# Substitutions in a minibinder for a STAS domain-containing protein

## Target and site

The target was a STAS domain-containing protein from Cellvibrionaceae, and the sequence used may be one domain of it. STAS domains are named after sulfate transporters and anti-sigma factor antagonists, two groups of proteins in which they occur.

Target sequence: MNAVASLEFGGDTLYVQGVVDFHSVVALLHAGNDWLRQQAPPSCQLDFSRITSCNSAATTLLLSWLRTAADVDKQVRVSALPERLRSLMDLGGLQDLVPAAG

The binder was a minibinder of 94 residues.

Starting design: SKKVNFDFEKVQFKSPESAKELLKEIFKDFFGEDGEPEVEVEKNPSGSYDIRIQYYKEEDGKKEPVIRIIVTANSPVDLLEYIHEALIEFKQEQ

In silico complex, binder last:
């Protein structure tokens, strides 16, 4: 498996894979937002279990996807949130934005 | 009538200090730990945020300015998207 950042779509789940950093995040952001608007079912999931590493760029990714899901009235669950990303959300006081898995 | 209601227009940072700390982490991740971002955040009565960020890199005991961002954002998401785009544009101009 390459560490190159990518998305995989499986039914109701968007899988984030590889290295999420400032260079890769723009393409991932657009692709995930497109899926959320046009293909994702009304109840769907963002799965971060396949990330090999991430930095604070992932906060932008997560927040943009959550906003888009809200804009199109889709309920989103977040699973396998990386510890680093959760810590960054906590630091900003944004932890309540992250839906529980399930 | 589910209890899950995700209204992103009501999303706010916990405080200006929380926003400041998150922004500092973003700049440290982007530039590394060679410098220190100076971040000021004020929340306006309208609900928008006025942000001023100045990042310096220290070399030989002197501060060298690297980037300055002054922005008013209506939400945390708008702010973070703006900051991200500004940093990417800065990197491309190097």
């Amino acid at each position: 498996m390459n560490a190159v950042a990518s998305l995989e779509f499986g039914g109701d789940t968007l899988y984030v894979q590889g290295v999420v950093d400032f260079h890769s995040v723009v393409a991932l952001l657009h692709a995930g937002n497109d899926w959320l608007r046009q293909q994702a079912p009304p109840s769907c999931q963002l799965d971060f279990s396949r990330i090999t590493s991430c930095n604070s760029a992932a906060t932008t990714l997560l927040l943009s996807w959550l906003r888009t899901a809200a804009d199109v009235d889709k309920q989103v669950r977040v699973s396998a949130l990386p510890e680093r990303l959760r810590s960054l959300m906590d630091l900003g006081g944004l932890q309540d934005l992250v839906p529980a898995a399930g | 009538s589910k209890k899950v209601n995700f209204d992103f227009e009501k999303v706010q940072f916990k405080s200006p200090e929380s926003a400041k700390e998150l922004l500092k982490e973003i700049f440290k991740d982007f530039f590394g730990e060679d410098g220190e971002p100076e971040v000021e955040v004020e929340k306006n009565p309208s609900g928008s945020y006025d942000i001023r960020i100045q990042y310096y890199k220290e070399e030989d005991g002197k501060k060298e300015p690297v980037i300055r961002i002054i922005v008013t954002a209506n939400s945390p998401v708008d702010l973070l998207e703006y900051i991200h785009e500004a940093l990417i544009e800065f990197k491309q101009e190097q």

The site was mostly helical on the target's side. Its nonpolar part included Phe22, Val25, Leu63, Leu66, Leu88, Leu91, Leu94 and Leu97. Among these lay two positive residues, Arg67 and Arg84, and a polar patch formed by Asn55, Ser56, Thr59 and Thr60. The starting binder met this surface with three helices and the loop after the first. Its Phe6 and Phe8 lay near Leu97 and Leu66, its Glu25 and Asp29 paired with Arg84, and its Asp78 and Glu81 paired with Arg67.

Structures and outcomes alike were computed, not measured: no effect described here has been tested at the bench, and each is a model's prediction. Each mutant was compared with the best design so far, which at first was the starting design.

## Tyrosine in place of Phe30 and Leu87

Computed for tyrosine in place of both Phe30 and Leu87: weaker binding to the target. Phe30, on helix 2, had packed against the target's Phe22, and Leu87, on helix 3, had only grazed the same residue. Both tyrosines packed on Phe22, but the binder's Ile26 lost its contact there. The added hydroxyl groups may have suited this greasy spot poorly, though the pair cannot be separated. The starting design was kept.

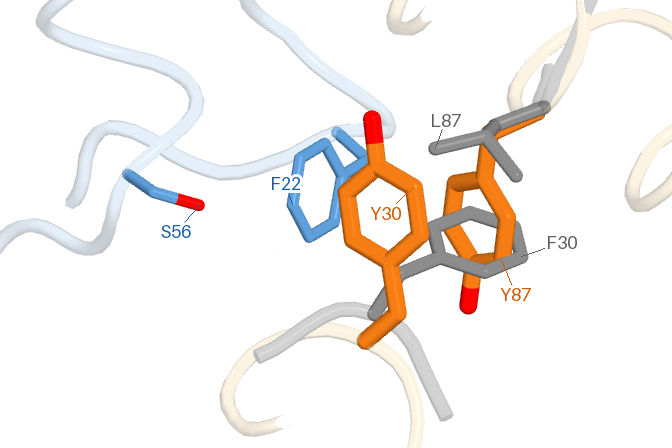
Tyrosine in place of Phe30 and Leu87, with the old side chains gray, the new ones orange and the target's residues, Phe22 and Ser56, blue. These views use one predicted model apiece and draw its polar contacts as dashes; the text follows the consensus of the predictions, so the two can differ.

## Methionine in place of Phe8

With methionine in place of Phe8, the binder was predicted to rank above the best design so far. Phe8, on helix 1, had packed on the target's Leu66, Arg67 and Ala70; Met8 packed on Arg67 and Leu97 instead. Elsewhere, the side chains of Ser18 and His84 gained hydrogen bonds to the backbone of Leu91 and to Thr60, while Phe13 and Ile26 each lost a contact. A slim, flexible side chain may have fitted this nonpolar strip better than a rigid ring. This mutant became the best design so far.

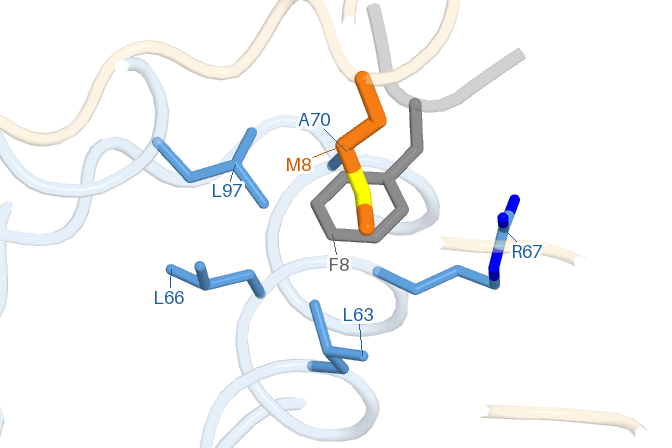
Methionine in place of Phe8, shown with the target's Leu63, Leu66, Arg67, Ala70 and Leu97.

## Leucine in place of Met8

Predicted affinity after leucine replaced Met8 stood below that of the best design so far. Leu8 kept the contacts with the target's Arg67 and Leu97 and added Leu66, while Phe13 and Ile26 regained contacts with Leu94 and Ser56. The contacts therefore do not explain the loss. Leucine is as nonpolar as methionine but shorter and branched, so shape may have mattered here more than greasiness. Met8 was retained.

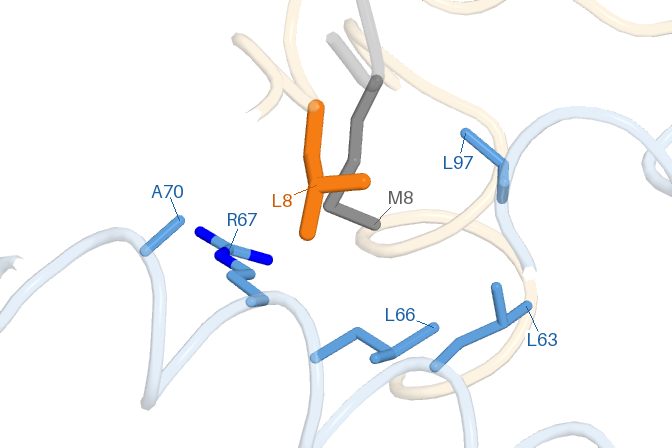
Leucine in place of Met8, shown with the target's Leu63, Leu66, Arg67, Ala70 and Leu97.

## Threonine in place of Leu23 and asparagine in place of His84

Given threonine in place of Leu23 and asparagine in place of His84, the binder was expected to bind the target better. Residue 23, on helix 2, had no steady contact with the target before or after. On helix 3, His84 had packed on and hydrogen-bonded to Thr59 and Thr60. Asn84 kept hydrogen bonds to both, added others to the side chain and backbone of Ser56, and packed on Phe22. Glu9 also gained a salt bridge with Arg67. Asparagine's small amide plausibly suited this polar patch, but the two substitutions were made together and neither can be given the credit alone. Both were carried forward.

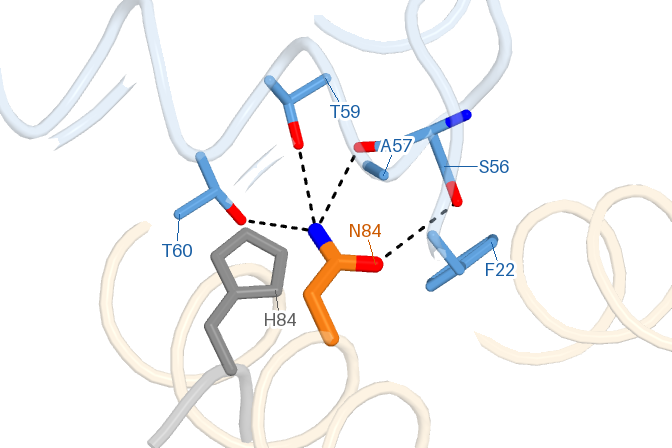
Asparagine in place of His84, shown with the target's Phe22, Ser56, Ala57, Thr59 and Thr60.

## Phenylalanine in place of Glu85

Computed for phenylalanine in place of Glu85: tighter binding to the target. Glu85, on helix 3, had made no steady contact with the target, whereas Phe85 packed on Leu29 and Thr60. Next to it, Asn84 exchanged its hydrogen bonds to Thr59 and Thr60 for one to the backbone of Ala57, and now packed on Ser56 and Thr60. The likely gain was nonpolar surface covering Leu29, where a charged side chain had contributed nothing visible. This mutant became the best design so far.

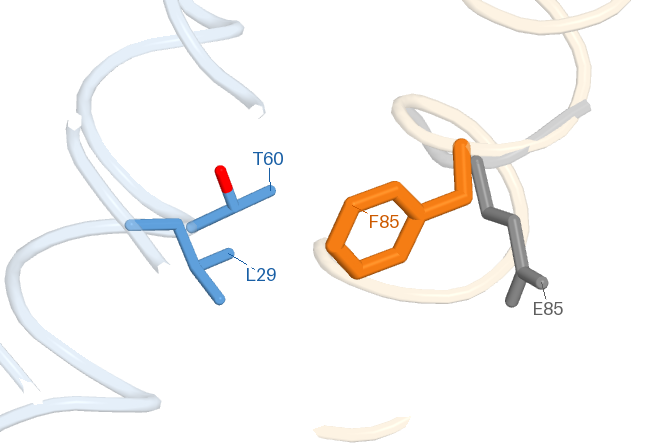
Phenylalanine in place of Glu85, shown with the target's Leu29 and Thr60.

## Lysine in place of Asn5

With lysine in place of Asn5, the binder was predicted to rank alongside the best design so far. Asn5, in the loop before helix 1, had no steady contact with the target. Lys5 came only marginally within reach of Ala70 and Asp71. Its charge is opposite to that of Asp71, but so slight a contact probably added little. The substitution was not carried forward.

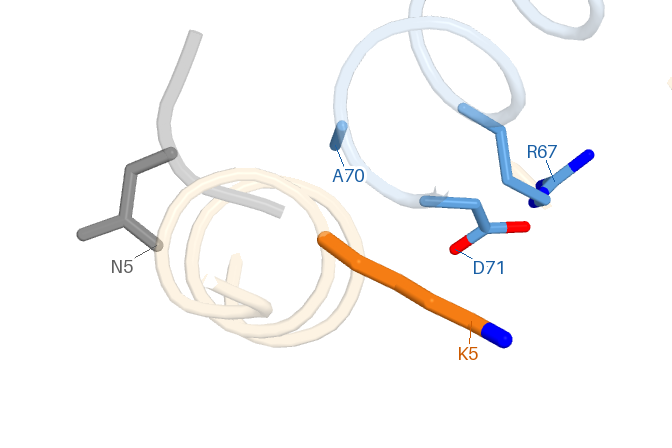
Lysine in place of Asn5, with the old binder laid onto the new pose and the target's Arg67, Ala70 and Asp71 shown.

## Leucine in place of Val4

Predicted affinity after leucine replaced Val4 stood level with that of the best design so far. Val4, in the same loop, had touched the target's Ala70 lightly, and Leu4 touched Leu66 just as lightly. One nonpolar side chain had replaced another at the rim of the interface, which probably left little to gain or lose. Val4 was retained.

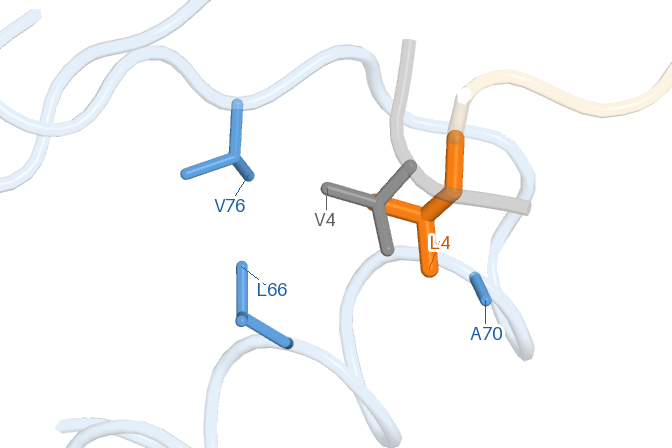
Leucine in place of Val4, shown with the target's Leu66, Ala70 and Val76.

## Tyrosine in place of Asp29

Given tyrosine in place of Asp29, the binder was expected to bind the target far worse. Asp29, on helix 2, had formed a salt bridge with Arg84, hydrogen-bonded to the backbone of Ser56, and packed on Asn55 and Ser56. Tyr29 packed on more residues, namely Cys54, Asn55, Ser56, Arg84 and Leu85, but made neither the salt bridge nor the hydrogen bond. Losing the negative charge opposite Arg84 probably outweighed the wider contact. Asp29 was retained.

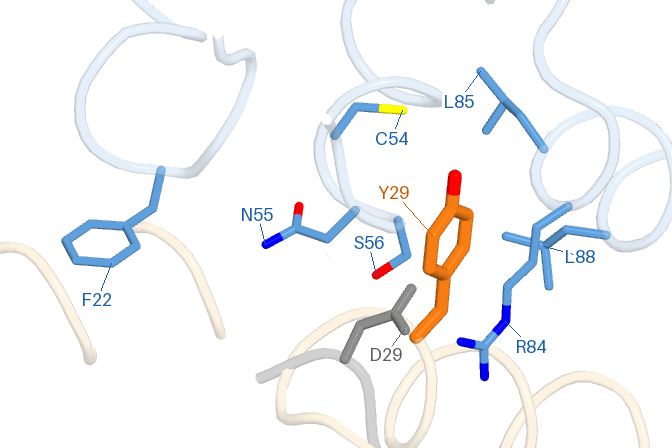
Tyrosine in place of Asp29, shown with the target's Phe22, Cys54, Asn55, Ser56, Arg84, Leu85 and Leu88.

## Arginine in place of Glu25

Computed for arginine in place of Glu25: far weaker binding to the target. Glu25, one helical turn before Asp29, had held Arg84 through a salt bridge and a hydrogen bond from its own backbone. Arg25 lost both, and instead hydrogen-bonded to Ser87 and packed on Leu88 and Leu91. The substitution set a positive charge near the target's own arginine, and repulsion between them is a likely cause. Glu25 was retained.

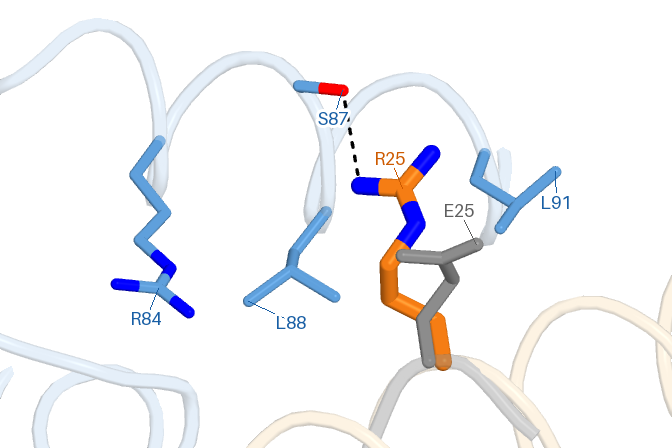
Arginine in place of Glu25, shown with the target's Arg84, Ser87, Leu88 and Leu91.

## Alanine in place of Leu80

With alanine in place of Leu80, the binder was predicted to rank far below the best design so far. Leu80, on helix 3, had packed on the target's Thr59 and Leu63; Ala80 only brushed Leu63. Asn84 also lost its contacts with the side chain of Ser56, although Val11 and Lys14 each gained a contact elsewhere. The shorter side chain probably left nonpolar surface around Leu63 uncovered. Leu80 was retained.

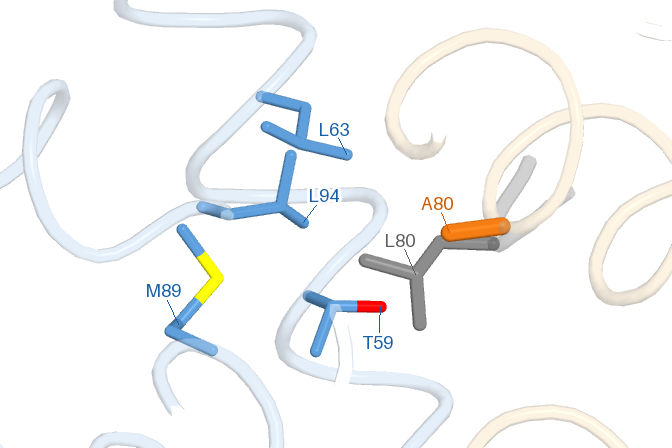
Alanine in place of Leu80, shown with the target's Thr59, Leu63, Met89 and Leu94.

## Glutamate in place of Gln92

Predicted affinity after glutamate replaced Gln92 stood level with that of the best design so far. Residue 92, near the binder's C-terminus, had no steady contact with the target as either glutamine or glutamate. A new negative charge so far from the interface would be expected to matter little. Gln92 was retained.

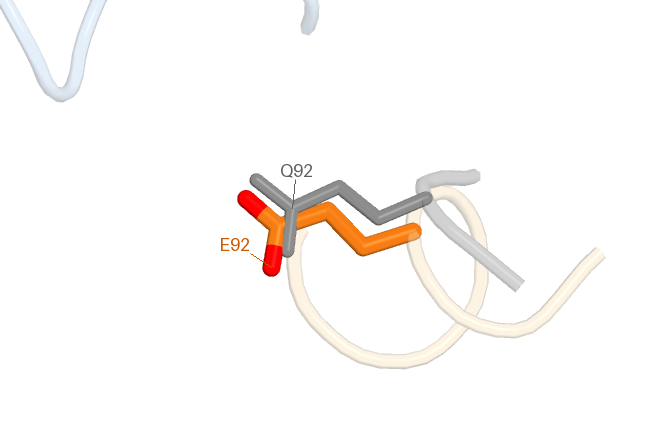
Glutamate in place of Gln92, with no target residue close enough to be drawn.

## Leucine in place of Phe30 and Glu81

Given leucine in place of both Phe30 and Glu81, the binder was expected to bind the target no differently. Leu30 still packed on Phe22, as Phe30 had. On helix 3, Glu81 had packed on Leu63 and formed a salt bridge with Arg67; Leu81 gave up the salt bridge and packed on Thr60, Leu63 and Arg67. Added nonpolar contact may have offset the lost charge pair, although opposing effects at the two positions cannot be excluded. Neither substitution was carried forward.

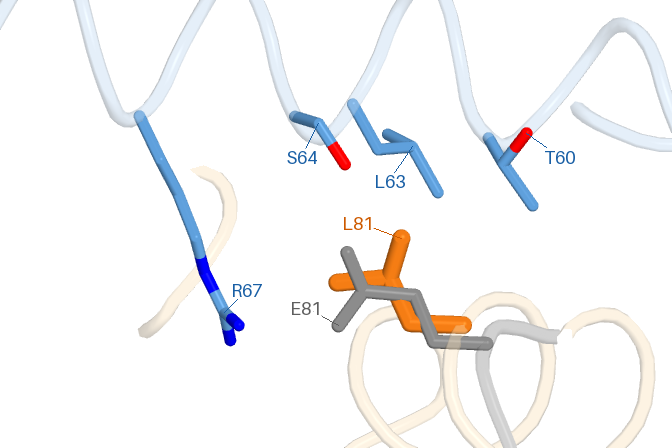
Leucine in place of Glu81, shown with the target's Thr60, Leu63, Ser64 and Arg67.

## Lysine in place of Asp7

Computed for lysine in place of Asp7: essentially unaltered binding to the target. Asp7, on helix 1, had no steady contact with the target, and Lys7 made only faint contact with Asp96 and Leu97. Nearby, Glu9 lost its salt bridge with Arg67, while the backbone of Ser1 gained a hydrogen bond to that of Ala70. These small changes may have cancelled out. Asp7 was retained.

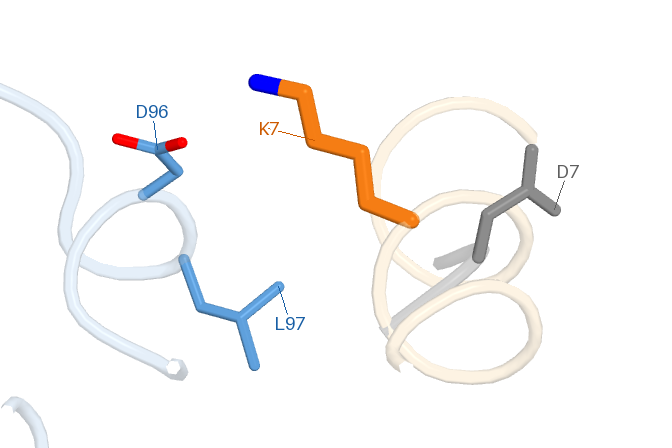
Lysine in place of Asp7, shown with the target's Asp96 and Leu97.

## Phenylalanine in place of Glu81

With phenylalanine in place of Glu81, the binder was predicted to rank alongside the best design so far. The salt bridge with Arg67 was lost again, and Phe81 packed on Thr60, Leu63 and Ser64, while Val77 lost its contact with Leu63. As with leucine here, nonpolar contact may have made up for the missing charge. Glu81 was retained.

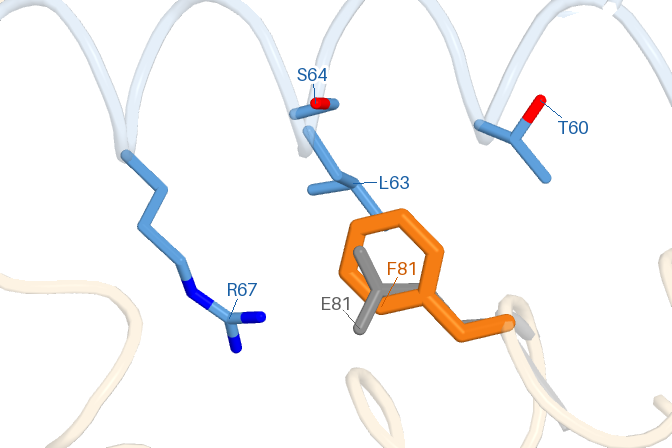
Phenylalanine in place of Glu81, shown with the target's Thr60, Leu63, Ser64 and Arg67.

## Arginine in place of Leu22 and isoleucine in place of Val77

Predicted affinity after arginine replaced Leu22 and isoleucine replaced Val77 stood far below that of the best design so far. Leu22, on helix 2, had packed on the target's Leu88 and Leu91. Arg22 kept only Leu88, but gained a salt bridge with Asp90 and hydrogen bonds to the backbone of Ser87 and Leu88. On helix 3, Ile77 kept Leu63 and lost Leu94. The binder also shifted on the target, and Glu9 lost its salt bridge with Arg67. Placing a charge among leucines is a plausible cause, but the two substitutions were not separated. Neither was carried forward.

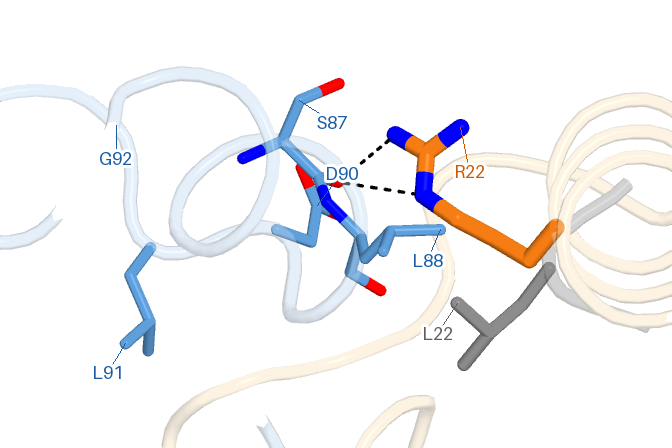
Arginine in place of Leu22, shown with the target's Ser87, Leu88, Asp90, Leu91 and Gly92.

## Leucine in place of Glu25

Given leucine in place of Glu25, the binder was expected to bind the target worse. Leu25 packed on Leu88 but lost both the salt bridge and the backbone hydrogen bond to Arg84. Asp29 gained a hydrogen bond to Ser56, and Lys91 one to His23, without making up the difference. The loss of negative charge opposite Arg84 probably mattered most, as it fits the results for both leucine and arginine. Glu25 was retained.

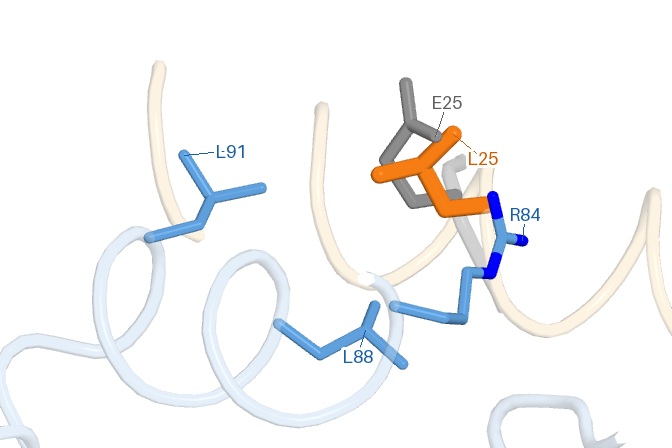
Leucine in place of Glu25, shown with the target's Arg84, Leu88 and Leu91.

## The overall best design

The overall best design was the mutant with phenylalanine at position 85, which also carried Met8, Thr23 and Asn84. It was predicted to bind far better than the starting design.

Final design: SKKVNFDMEKVQFKSPESAKELTKEIFKDFFGEDGEPEVEVEKNPSGSYDIRIQYYKEEDGKKEPVIRIIVTANSPVDLLEYINFALIEFKQEQ

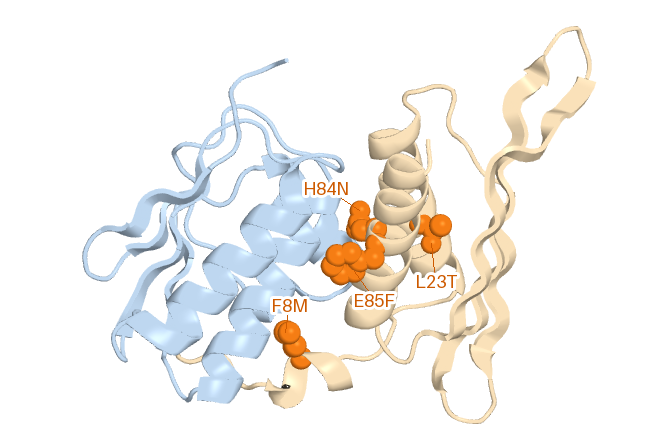
The whole final complex, with the target pale blue, the binder pale orange and the side chains that differ from the starting design as orange spheres.

## What this target wants from a binder

The predictions favored negative side chains on helix 2 facing the target's Arg84. Glu25 was better than leucine or arginine, and Asp29 was far better than tyrosine, even though the replacements found nonpolar contacts of their own. Positive charge at position 25 is best avoided.

On helix 3, they favored a full-sized nonpolar side chain at position 80, against Thr59 and Leu63, and an aromatic one at position 85, against Leu29 and Thr60. Asparagine at position 84 suited the polar patch around Ser56, though it arrived together with Thr23. Position 81 was tolerant: glutamate paired with Arg67, while phenylalanine, or leucine alongside a change at position 30, did about as well by nonpolar contact.

On helix 1, methionine at position 8 was favored over both the original phenylalanine and leucine, so fit counted as well as greasiness. Against Phe22, tyrosine at positions 30 and 87 together was unfavorable, and which of the two did the harm is unknown. Arginine at position 22 is a doubtful choice among Leu88 and Leu91, although it was tried only with isoleucine at position 77.

The substitutions tried at positions 4, 5, 7 and 92, at or beyond the edge of the interface, changed little. The predictions favor spending effort instead on the charges facing Arg84 and on the nonpolar and polar contacts of helix 3.